Student: The target is a DUF5678 domain-containing protein from Archaea.

Target sequence: MASCIIDEKTALNQLKSYGKNTSWCNNNERKIREEYGGKYIAVYGGKCIDSDDDVDKLYEKLRNQNIDVRKVLVKYIPPSNLIWIL

Starting binder: NKKGEEAFEEFLAYMKKTGQIQEGRPIMRIIASVLKKHEPKSPDELVEAAKKLLEDNGVEINDDIEVHLSMAKDMFKVMSRGELLELFENYLAQ

Predicted structure:
């Protein structure tokens, strides 16, 4: 389906946007782990806008919110209890 | 090319495992653009050209991008430039 093809310029802009959201995640790692451990989060505009423990449900929720998922960083946050295994 | 196809399946699995399905398609577009426009002659040259394109356009190279580039490099070790370009272009057309 040709309508899903992205050009180089759009791809570069999307990756720049992801980089800003990734930096937010890194700068807020402890807060994010405490609040969202064991879940997937959706990061947009430098903040978490939604979460779910099922990545497919998260994408469905984003689409239902009329959000362009191509602009959203989705990231899995490991549960803090994995640290307790040690 | 069986080895190349296996490497590509690992690339796709990484995208799904990390929940970064949408982020992976932009990276694939960049790799395909480099393969087509810069005609890299080696896996190292592919990565160098991709990083240059990203950096020249203000994209910070994070760990996820490094992983994707490393996987593309590994595919280029077992596939020709043309085979790899066609594989990425066919996927991106879907």
């Amino acid at each position: 389906m040709a309508s899903c093809i992205i050009d180089e310029k759009t791809a570069l802009n999307q990756l720049k946007s992801y980089g800003k959201n990734t930096s937010w995640c890194n700068n807020n790692e402890r807060k994010i782990r405490e609040e969202y451990g064991g879940k997937y989060i959706a990061v947009y505009g430098g903040k978490c806008i939604d979460s779910d423990d099922d990545v497919d449900k998260l994408y469905e929720k984003l689409r239902n919110q009329n959000i362009d998922v191509r602009k959203v960083l989705v990231k899995y946050i490991p549960p803090s209890n994995l640290i307790w295994i040690l | 090319n069986k080895k190349g196809e296996e490497a590509f399946e690992e690339f796709l699995a990484y995208m799904k495992k990390t929940g970064q399905i949408q982020e992976g398609r932009p990276i694939m577009r960049i790799i395909a653009s480099v393969l087509k426009k810069h005609e890299p002659k080696s896996p190292d040259e592919l990565v160098e050209a991709a990083k240059k394109l990203l950096e020249d356009n203000g994209v910070e190279i994070n760990d996820d991008i490094e992983v994707h580039l490393s996987m593309a490099k590994d595919m280029f070790k077992v596939m020709s430039r043309g085979e790899l370009l066609e594989l990425f272009e066919n996927y991106l057309a879907q």

Tutor: Every structure and binding effect here is inferred by computation, not observed.

Student: Is the p.Arg25Asp/p.Lys37Leu/p.Ala93Val variant of the binder expected to bind more strongly?

Tutor: No, it's predicted to be weaker, and it has no reliable placement on the target. The mutations remove Arg25's hydrogen bond to the backbone of target Cys4 and Lys37's salt bridge with target Glu8, while Ala93 only grazes the target. Those losses may matter, but can't be separated.

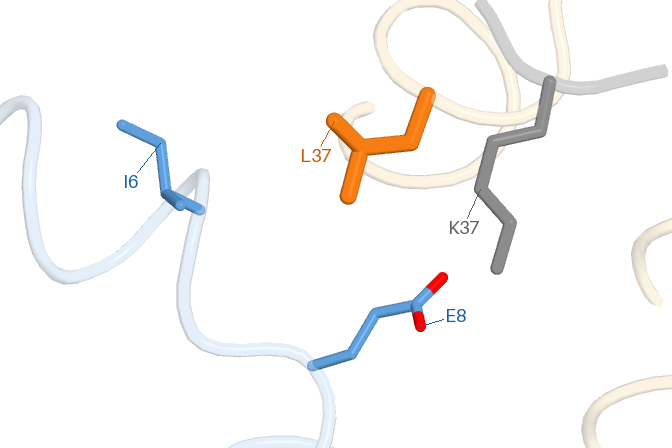
Close-up of p.Lys37Leu near target Ile6 and Glu8, with the old side chain gray, the new one orange and target residues blue. In every panel, a dashed line is a polar contact in that particular model; the discussion ignores those that don't recur across predictions.

Student: Claim: p.Leu12Val/p.Lys17Arg/p.Glu23Gln beats the incumbent, still the starting binder. Agree or disagree?

Tutor: Agree, it's predicted to bind better and becomes the incumbent. Gln23 keeps glutamate's contact with target Tyr18, adds Leu73 and hydrogen-bonds to the backbone of Val74, using an amide donor that glutamate lacks. Arg17's backbone gains a hydrogen bond to target Tyr40, while binder position 12 stays off the interface. Either gain could help.

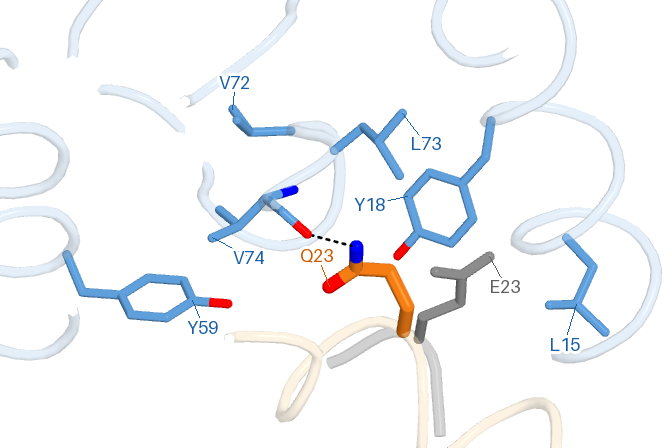
Close-up of p.Glu23Gln with target Tyr18, Leu73 and Val74.

Student: Does p.Gly19Glu/p.Gln22Arg/p.Leu53Ala/p.Asn57Ser bind more tightly or more loosely than the incumbent?

Tutor: Far more loosely in the prediction, with no dependable binding arrangement. In the incumbent, Gly19's backbone bonds to target Tyr59, Gln22 lies against target Tyr59 and Val69, and Leu53 and Asn57 touch target Glu8 and Leu12 respectively. Crowding one patch while trimming another may be too disruptive.

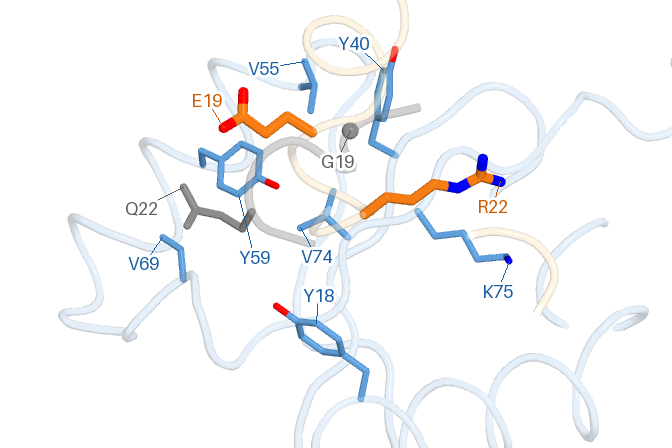
Close-up of p.Gln22Arg/p.Gly19Glu, laid onto the earlier design's pose, with target Tyr59 and Val69.

Student: Is the effect of p.Gln20Asn/p.Val59Ser on affinity positive, negative or null?

Tutor: Negative, as computed. Binder Val59 rests against target Leu15 and Lys16, which the small, polar serine only brushes. Binder position 20 skims target Val74 either way, so lost nonpolar packing is the likelier cause.

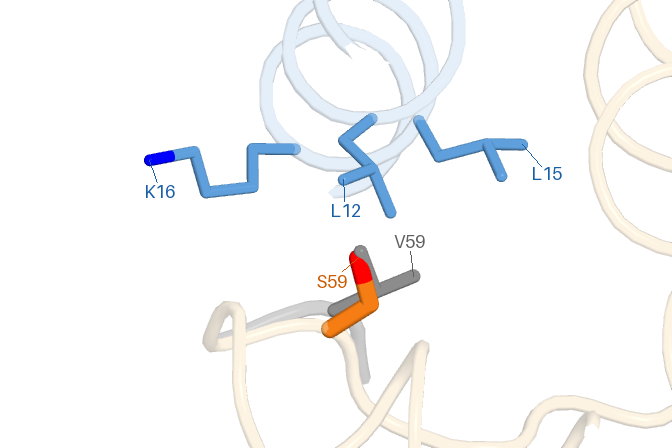
Close-up of p.Val59Ser with target Leu12, Leu15 and Lys16.

Student: Would p.Asn62Asp/p.Glu89Val tighten or loosen the grip?

Tutor: It's predicted to tighten it, and both mutations are kept. Glu89 has no lasting target contact, whereas Val89 in helix 5 meets target Ile5 and Ile6, a natural hydrophobic match. Asp62 settles against target Thr22. Binder Arg29 trades contacts with target Asp7 and Glu8 for a bond to Ile5's backbone, Ala32 reaches target Ile6, and Gln22's backbone bonds to target Gln14.

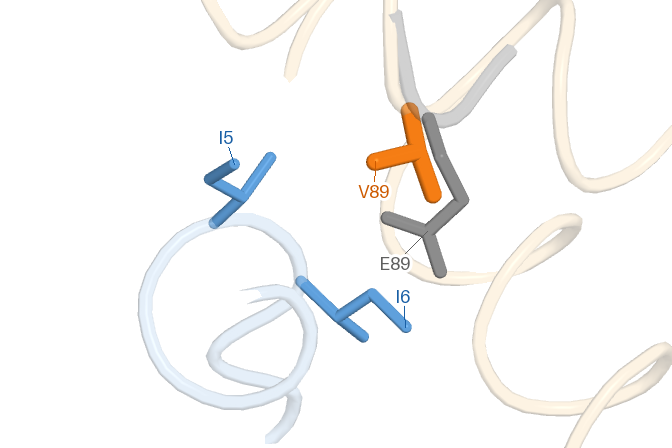
Close-up of p.Glu89Val with target Ile5 and Ile6.

Student: I'm tempted to drop p.Pro26Ala from the panel. Would that mean missing a better binder?

Tutor: Yes, predicted binding improves, making this the incumbent. Ala26 retains proline's contacts with target Ala11 and Leu15, although both it and binder Gln22 lose touch with target Gln14. The contacts don't explain the gain. Perhaps alanine relieves strain in helix 2, since proline can't donate a backbone hydrogen bond.

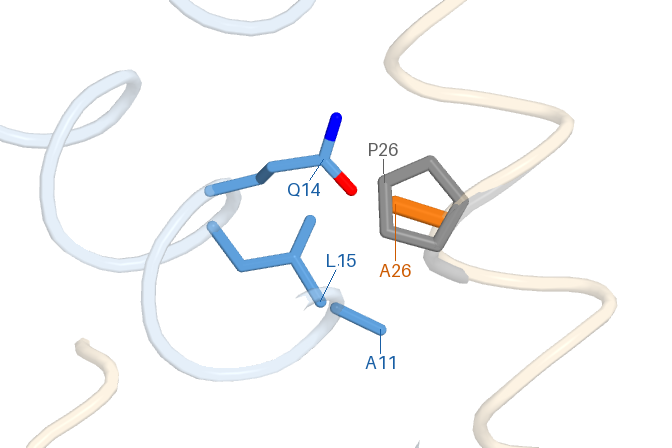
Close-up of p.Pro26Ala with target Ala11, Gln14 and Leu15.

Student: Is p.Lys16Tyr/p.Asn57Tyr/p.Val59Gln/p.Asp64Tyr a stronger binder?

Tutor: No, it's modelled as weaker. Tyr57 adds hydrogen bonds to target Asn13 and Lys16, and Gln59 bonds to that lysine's backbone. But binder positions 16 and 17 lose their backbone bonds to target Tyr40, Arg29 lets go of target Ile6, and Tyr64 makes no lasting contact. The new bonds apparently don't repay the losses.

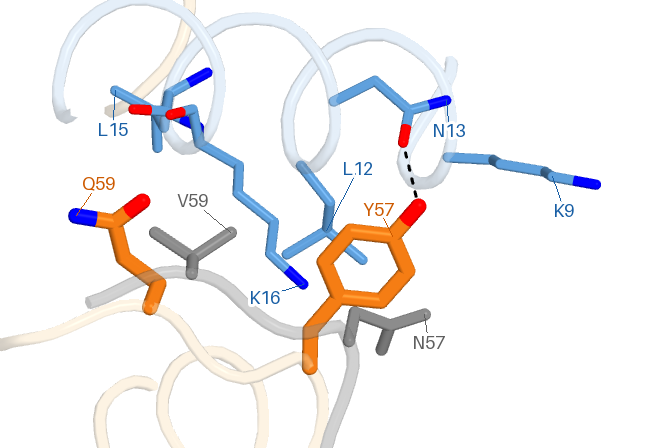
Close-up of p.Asn57Tyr/p.Val59Gln with target Leu12, Asn13, Leu15 and Lys16.

Student: Claim: p.Glu6Gln improves on the incumbent. Agree or disagree?

Tutor: Disagree; predicted binding is about equal, so the incumbent stays. Neither side chain at this helix 1 position engages the target, so its charge seems unimportant.

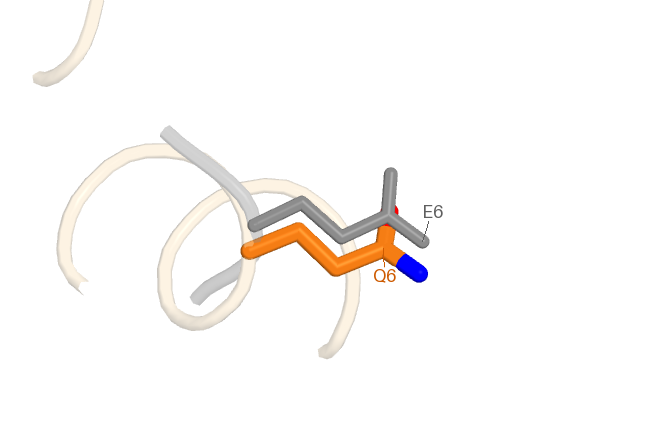
Close-up of p.Glu6Gln, with no target residue near enough to draw.

Student: Does p.Phe11Met/p.Gln23Glu bind more tightly or more loosely?

Tutor: Neither; it's predicted to bind about as well and isn't adopted. Binder position 11 stays off the interface. Glu23 keeps target Tyr18 but gives up Leu73 and the bond to Val74, and binder Leu53 leaves target Leu12. Glutamine's extra contacts therefore look dispensable.

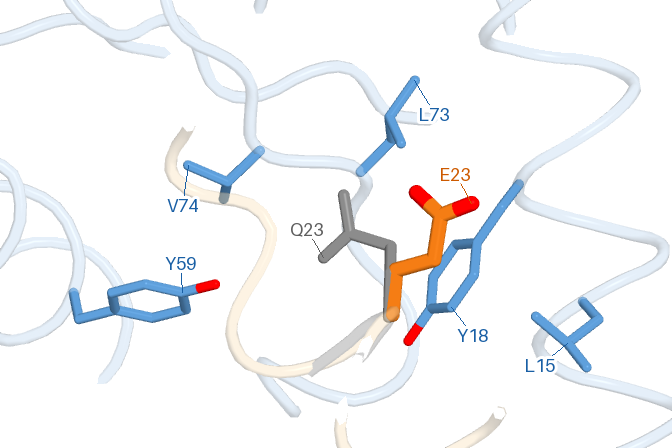
Close-up of p.Gln23Glu with target Tyr18, Leu73 and Val74.

Student: Is the effect of p.Lys3Pro/p.Lys16Arg/p.Gln23Glu/p.Ile27Val positive, negative or null?

Tutor: Positive in the prediction, and all are carried forward. Arg16 keeps the backbone bond to target Tyr40 and adds a salt bridge with target Asp56, plausibly through its longer reach. Binder Ala93 also settles on target Ile5. Glu23 again sheds glutamine's extra contacts, Val27 withdraws somewhat from target Leu15, and Pro3 is away from the interface. The salt bridge is an appealing explanation, but it isn't isolated.

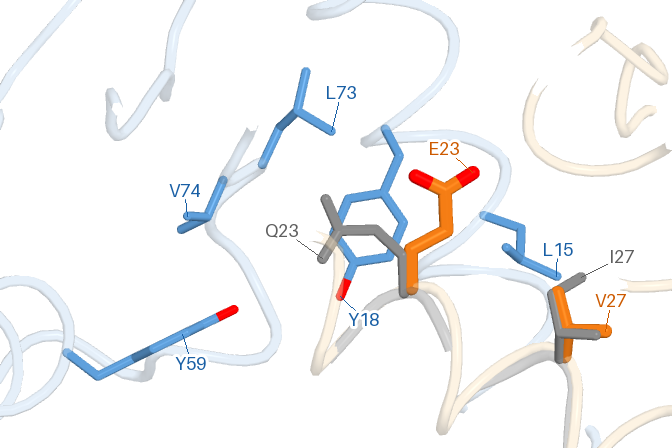
Close-up of p.Gln23Glu/p.Ile27Val with target Leu15, Tyr18, Leu73 and Val74.

Student: Would p.Lys37Ile/p.Ile65Val tighten or loosen the grip?

Tutor: Neither, going by the prediction, so the incumbent holds. Ile37 can't form lysine's salt bridge with target Glu8, and Val65 loses a faint contact with target Leu15. That bridge seems expendable here, perhaps because water competes for both charges.

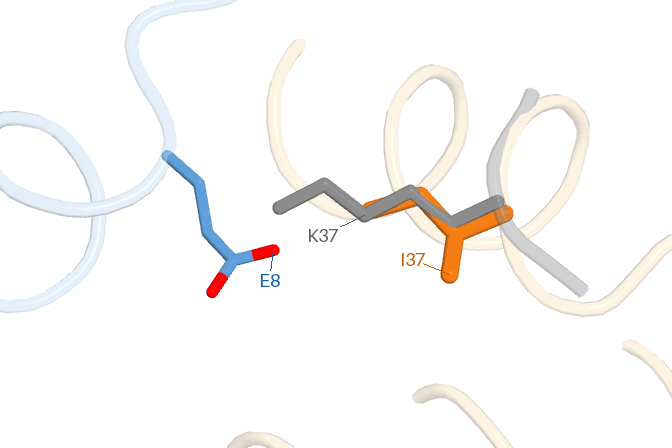
Close-up of p.Lys37Ile with target Glu8.

Student: If I drop p.Thr18Ile, do I miss a better binder?

Tutor: No, predicted binding declines. Binder position 18 keeps its backbone-to-backbone bond with target Tyr76, but Arg16 loses its bond to target Tyr40 and Ala93 leaves target Ile5. Threonine's hydroxyl may help shape the end of helix 1, which isoleucine couldn't imitate.

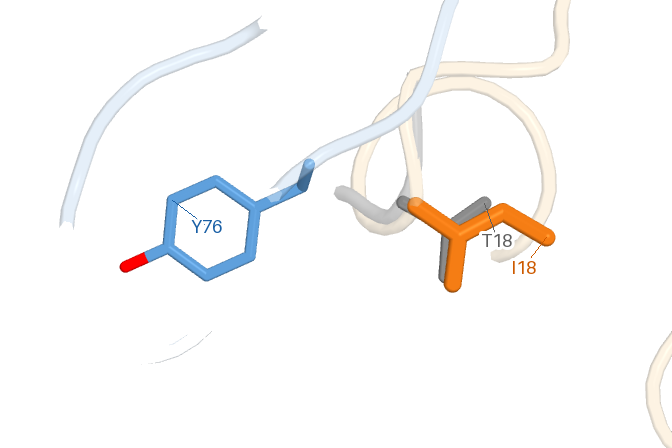
Close-up of p.Thr18Ile with target Tyr76.

Student: Is p.Gln22Leu a stronger binder?

Tutor: No, it's computed to be weaker. Like glutamine, Leu22 lies against target Tyr59, Val69 and Arg70, and its backbone even gains a bond to target Gln14. Binder Leu53 and Val89 add contacts too, so contacts don't account for the decline. This partly polar site may prefer an unbranched side chain with a polar tip.

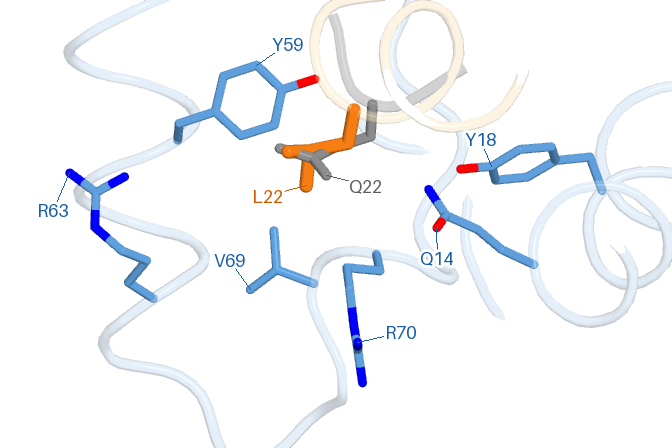
Close-up of p.Gln22Leu with target Gln14, Tyr59, Val69 and Arg70.

Student: Claim: p.Gln22Val/p.Ile30Val/p.Ser33Thr/p.Gly58Arg beats the incumbent. Agree or disagree?

Tutor: Disagree; it's predicted to bind far worse. Val22 keeps the same neighbors, but the shorter Val30 loses target Ala11 and Thr33 loses serine's hydrogen bond to target Glu8. Binder Arg29 gives up its bonds to the backbone of target Ile5 and Ile6, while Arg58 merely skims target Lys16. Helix 2 seems to sit less well, possibly because these beta-branched residues favor helices poorly.

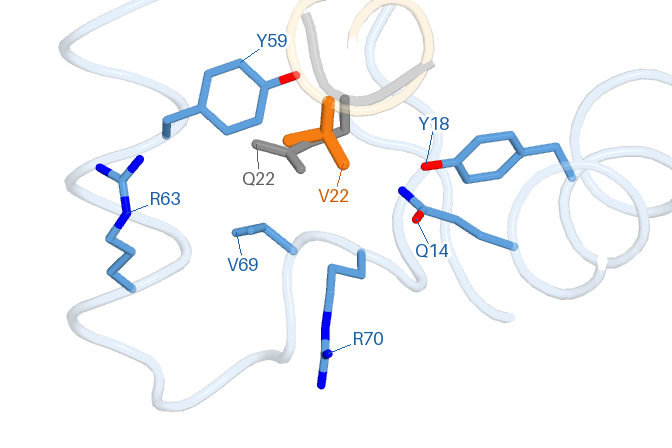
Close-up of p.Gln22Val with target Tyr59, Val69 and Arg70.

Student: Does p.Gly58Asp bind more tightly or more loosely?

Tutor: Neither; predicted binding is about the same, and glycine stays. Aspartate could in principle pair with target Lys16, but like glycine it only grazes it from the binder's loop. An opposite charge nearby doesn't guarantee a salt bridge.

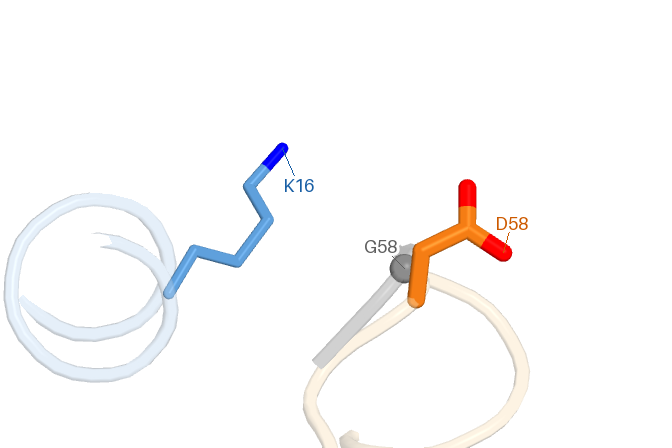
Close-up of p.Gly58Asp with target Lys16.

Student: Is the effect of p.Arg16Ile/p.Ile21Leu/p.Ser33Ala/p.Lys37Leu positive, negative or null?

Tutor: Strongly negative, as modelled. Ile16 loses the links to target Tyr40 and Asp56, and Leu21 keeps target Tyr59 but loses Val55. Ala33 and Leu37 can offer neither a hydrogen bond nor a salt bridge to target Glu8. Stripping polar partners from both acidic residues probably costs much, though no single mutation can be blamed.

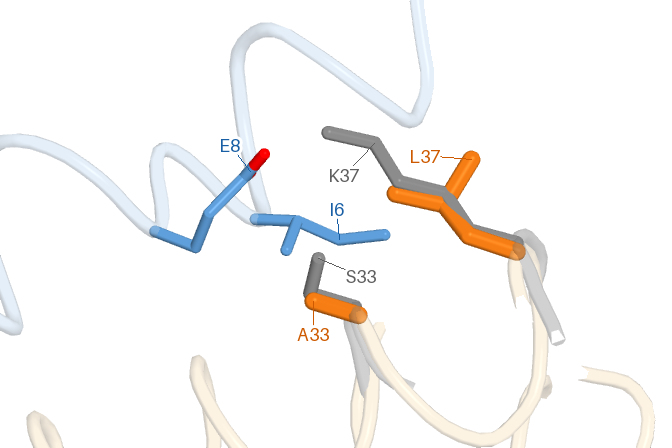
Close-up of p.Ser33Ala/p.Lys37Leu with target Ile6 and Glu8.

Student: Would p.Ala32Val/p.Ser33Asp/p.Asp62Ala tighten or loosen the grip?

Tutor: It's expected to loosen it. Asp33 replaces a hydrogen bond to target Glu8 with a nearby negative charge, which should repel it. Val32 loses target Ile6 despite being larger, Ala62 loses a slight contact with target Thr22, and binder Arg29 no longer bonds to target Ile5.

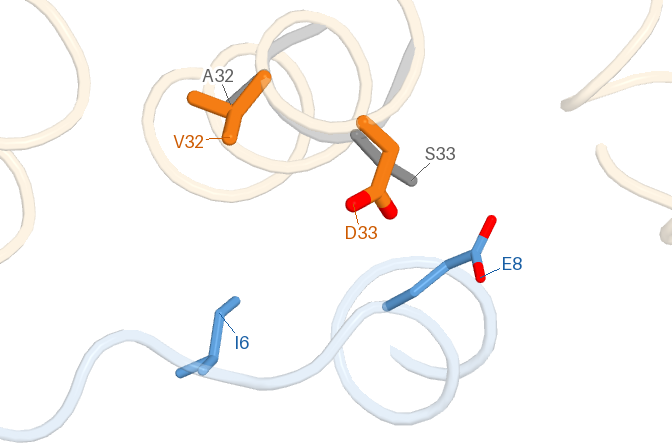
Close-up of p.Ser33Asp/p.Ala32Val with target Ile6 and Glu8.

Student: I'm tempted to drop p.Ser33Asn/p.Asp62Ser. Would I miss a better binder?

Tutor: No, predicted binding falls. Asn33 bonds to the backbone of target Ile6 instead of to Glu8, while binder Arg29 loses its own bond to that backbone, perhaps displaced. Ala32 and Val89 slip off target Ile6 and Ile5 respectively, and Ser62 leaves target Thr22. Even an uncharged polar replacement fails to reproduce serine's contact.

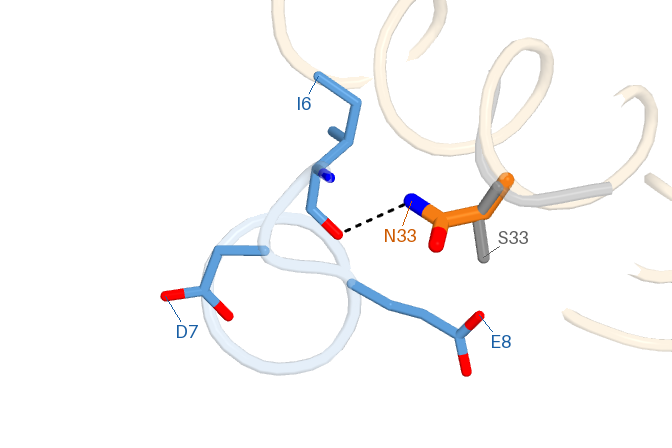
Close-up of p.Ser33Asn with target Ile6, Asp7 and Glu8.

Student: Is p.Thr18Lys a stronger binder?

Tutor: No, it's predicted to be weaker. As with isoleucine, the backbone bond to target Tyr76 survives, while Arg16 loses its bond to target Tyr40 and Ala93 leaves target Ile5. Similar losses from such different side chains suggest that threonine helps position its neighbors.

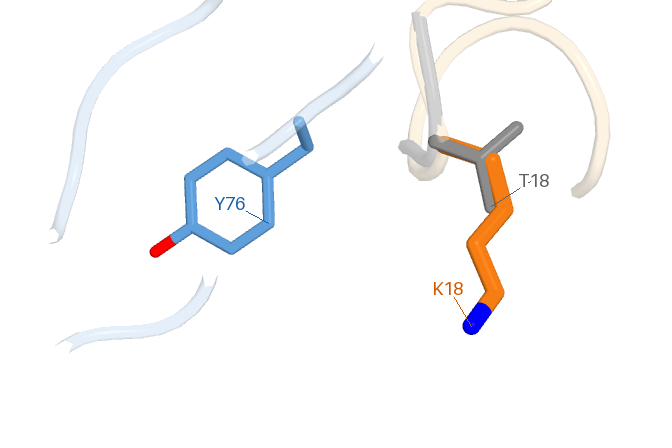
Close-up of p.Thr18Lys with target Tyr76.

Student: Which design comes out best overall?

Tutor: The incumbent, which carries p.Lys3Pro/p.Leu12Val/p.Lys16Arg/p.Lys17Arg/p.Pro26Ala/p.Ile27Val/p.Asn62Asp/p.Glu89Val, with binder position 23 back at glutamate. It's predicted to bind far better than the start, with a confidently modelled interface.

Final binder: NKPGEEAFEEFVAYMRRTGQIQEGRAVMRIIASVLKKHEPKSPDELVEAAKKLLEDNGVEIDDDIEVHLSMAKDMFKVMSRGELLELFVNYLAQ

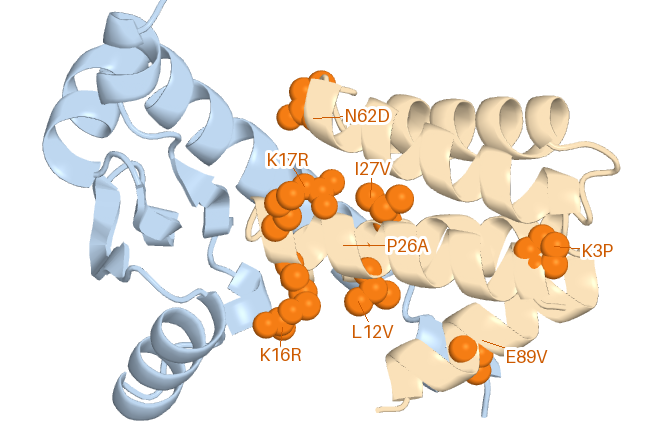
The whole final complex, with the target pale blue, the binder pale orange and side chains that differ from the start as orange spheres.

Student: What does this target want from a binder?

Tutor: The predictions favor backbone hydrogen bonds from binder positions 16 to 19 to target Tyr40, Tyr76 and Tyr59. Threonine is preferred at 18, and arginine at 16 can reach target Asp56.

Along binder helix 2, they favor Ile21 against target Val55 and Tyr59, Gln22 against target Tyr59, Val69 and Arg70, and Ala26 and Ile30 on the nonpolar face formed by target Ala11, Leu12 and Leu15. Arg29 holds the backbone of target Ile5 and Ile6, and the small hydroxyl of Ser33 suits target Glu8. Nonpolar Val59 covers target Leu15, while Ala32, Val89 and Ala93 cover the two isoleucines.

Binder positions 6, 23, 37 and 58 appear tolerant of some change. Single mutations argue against proline at 26, leucine at 22, and isoleucine or lysine at 18. Combined mutations, less conclusively, argue against serine at 59, placing an acid beside target Glu8, or leaving target Glu8 and Asp56 without polar partners.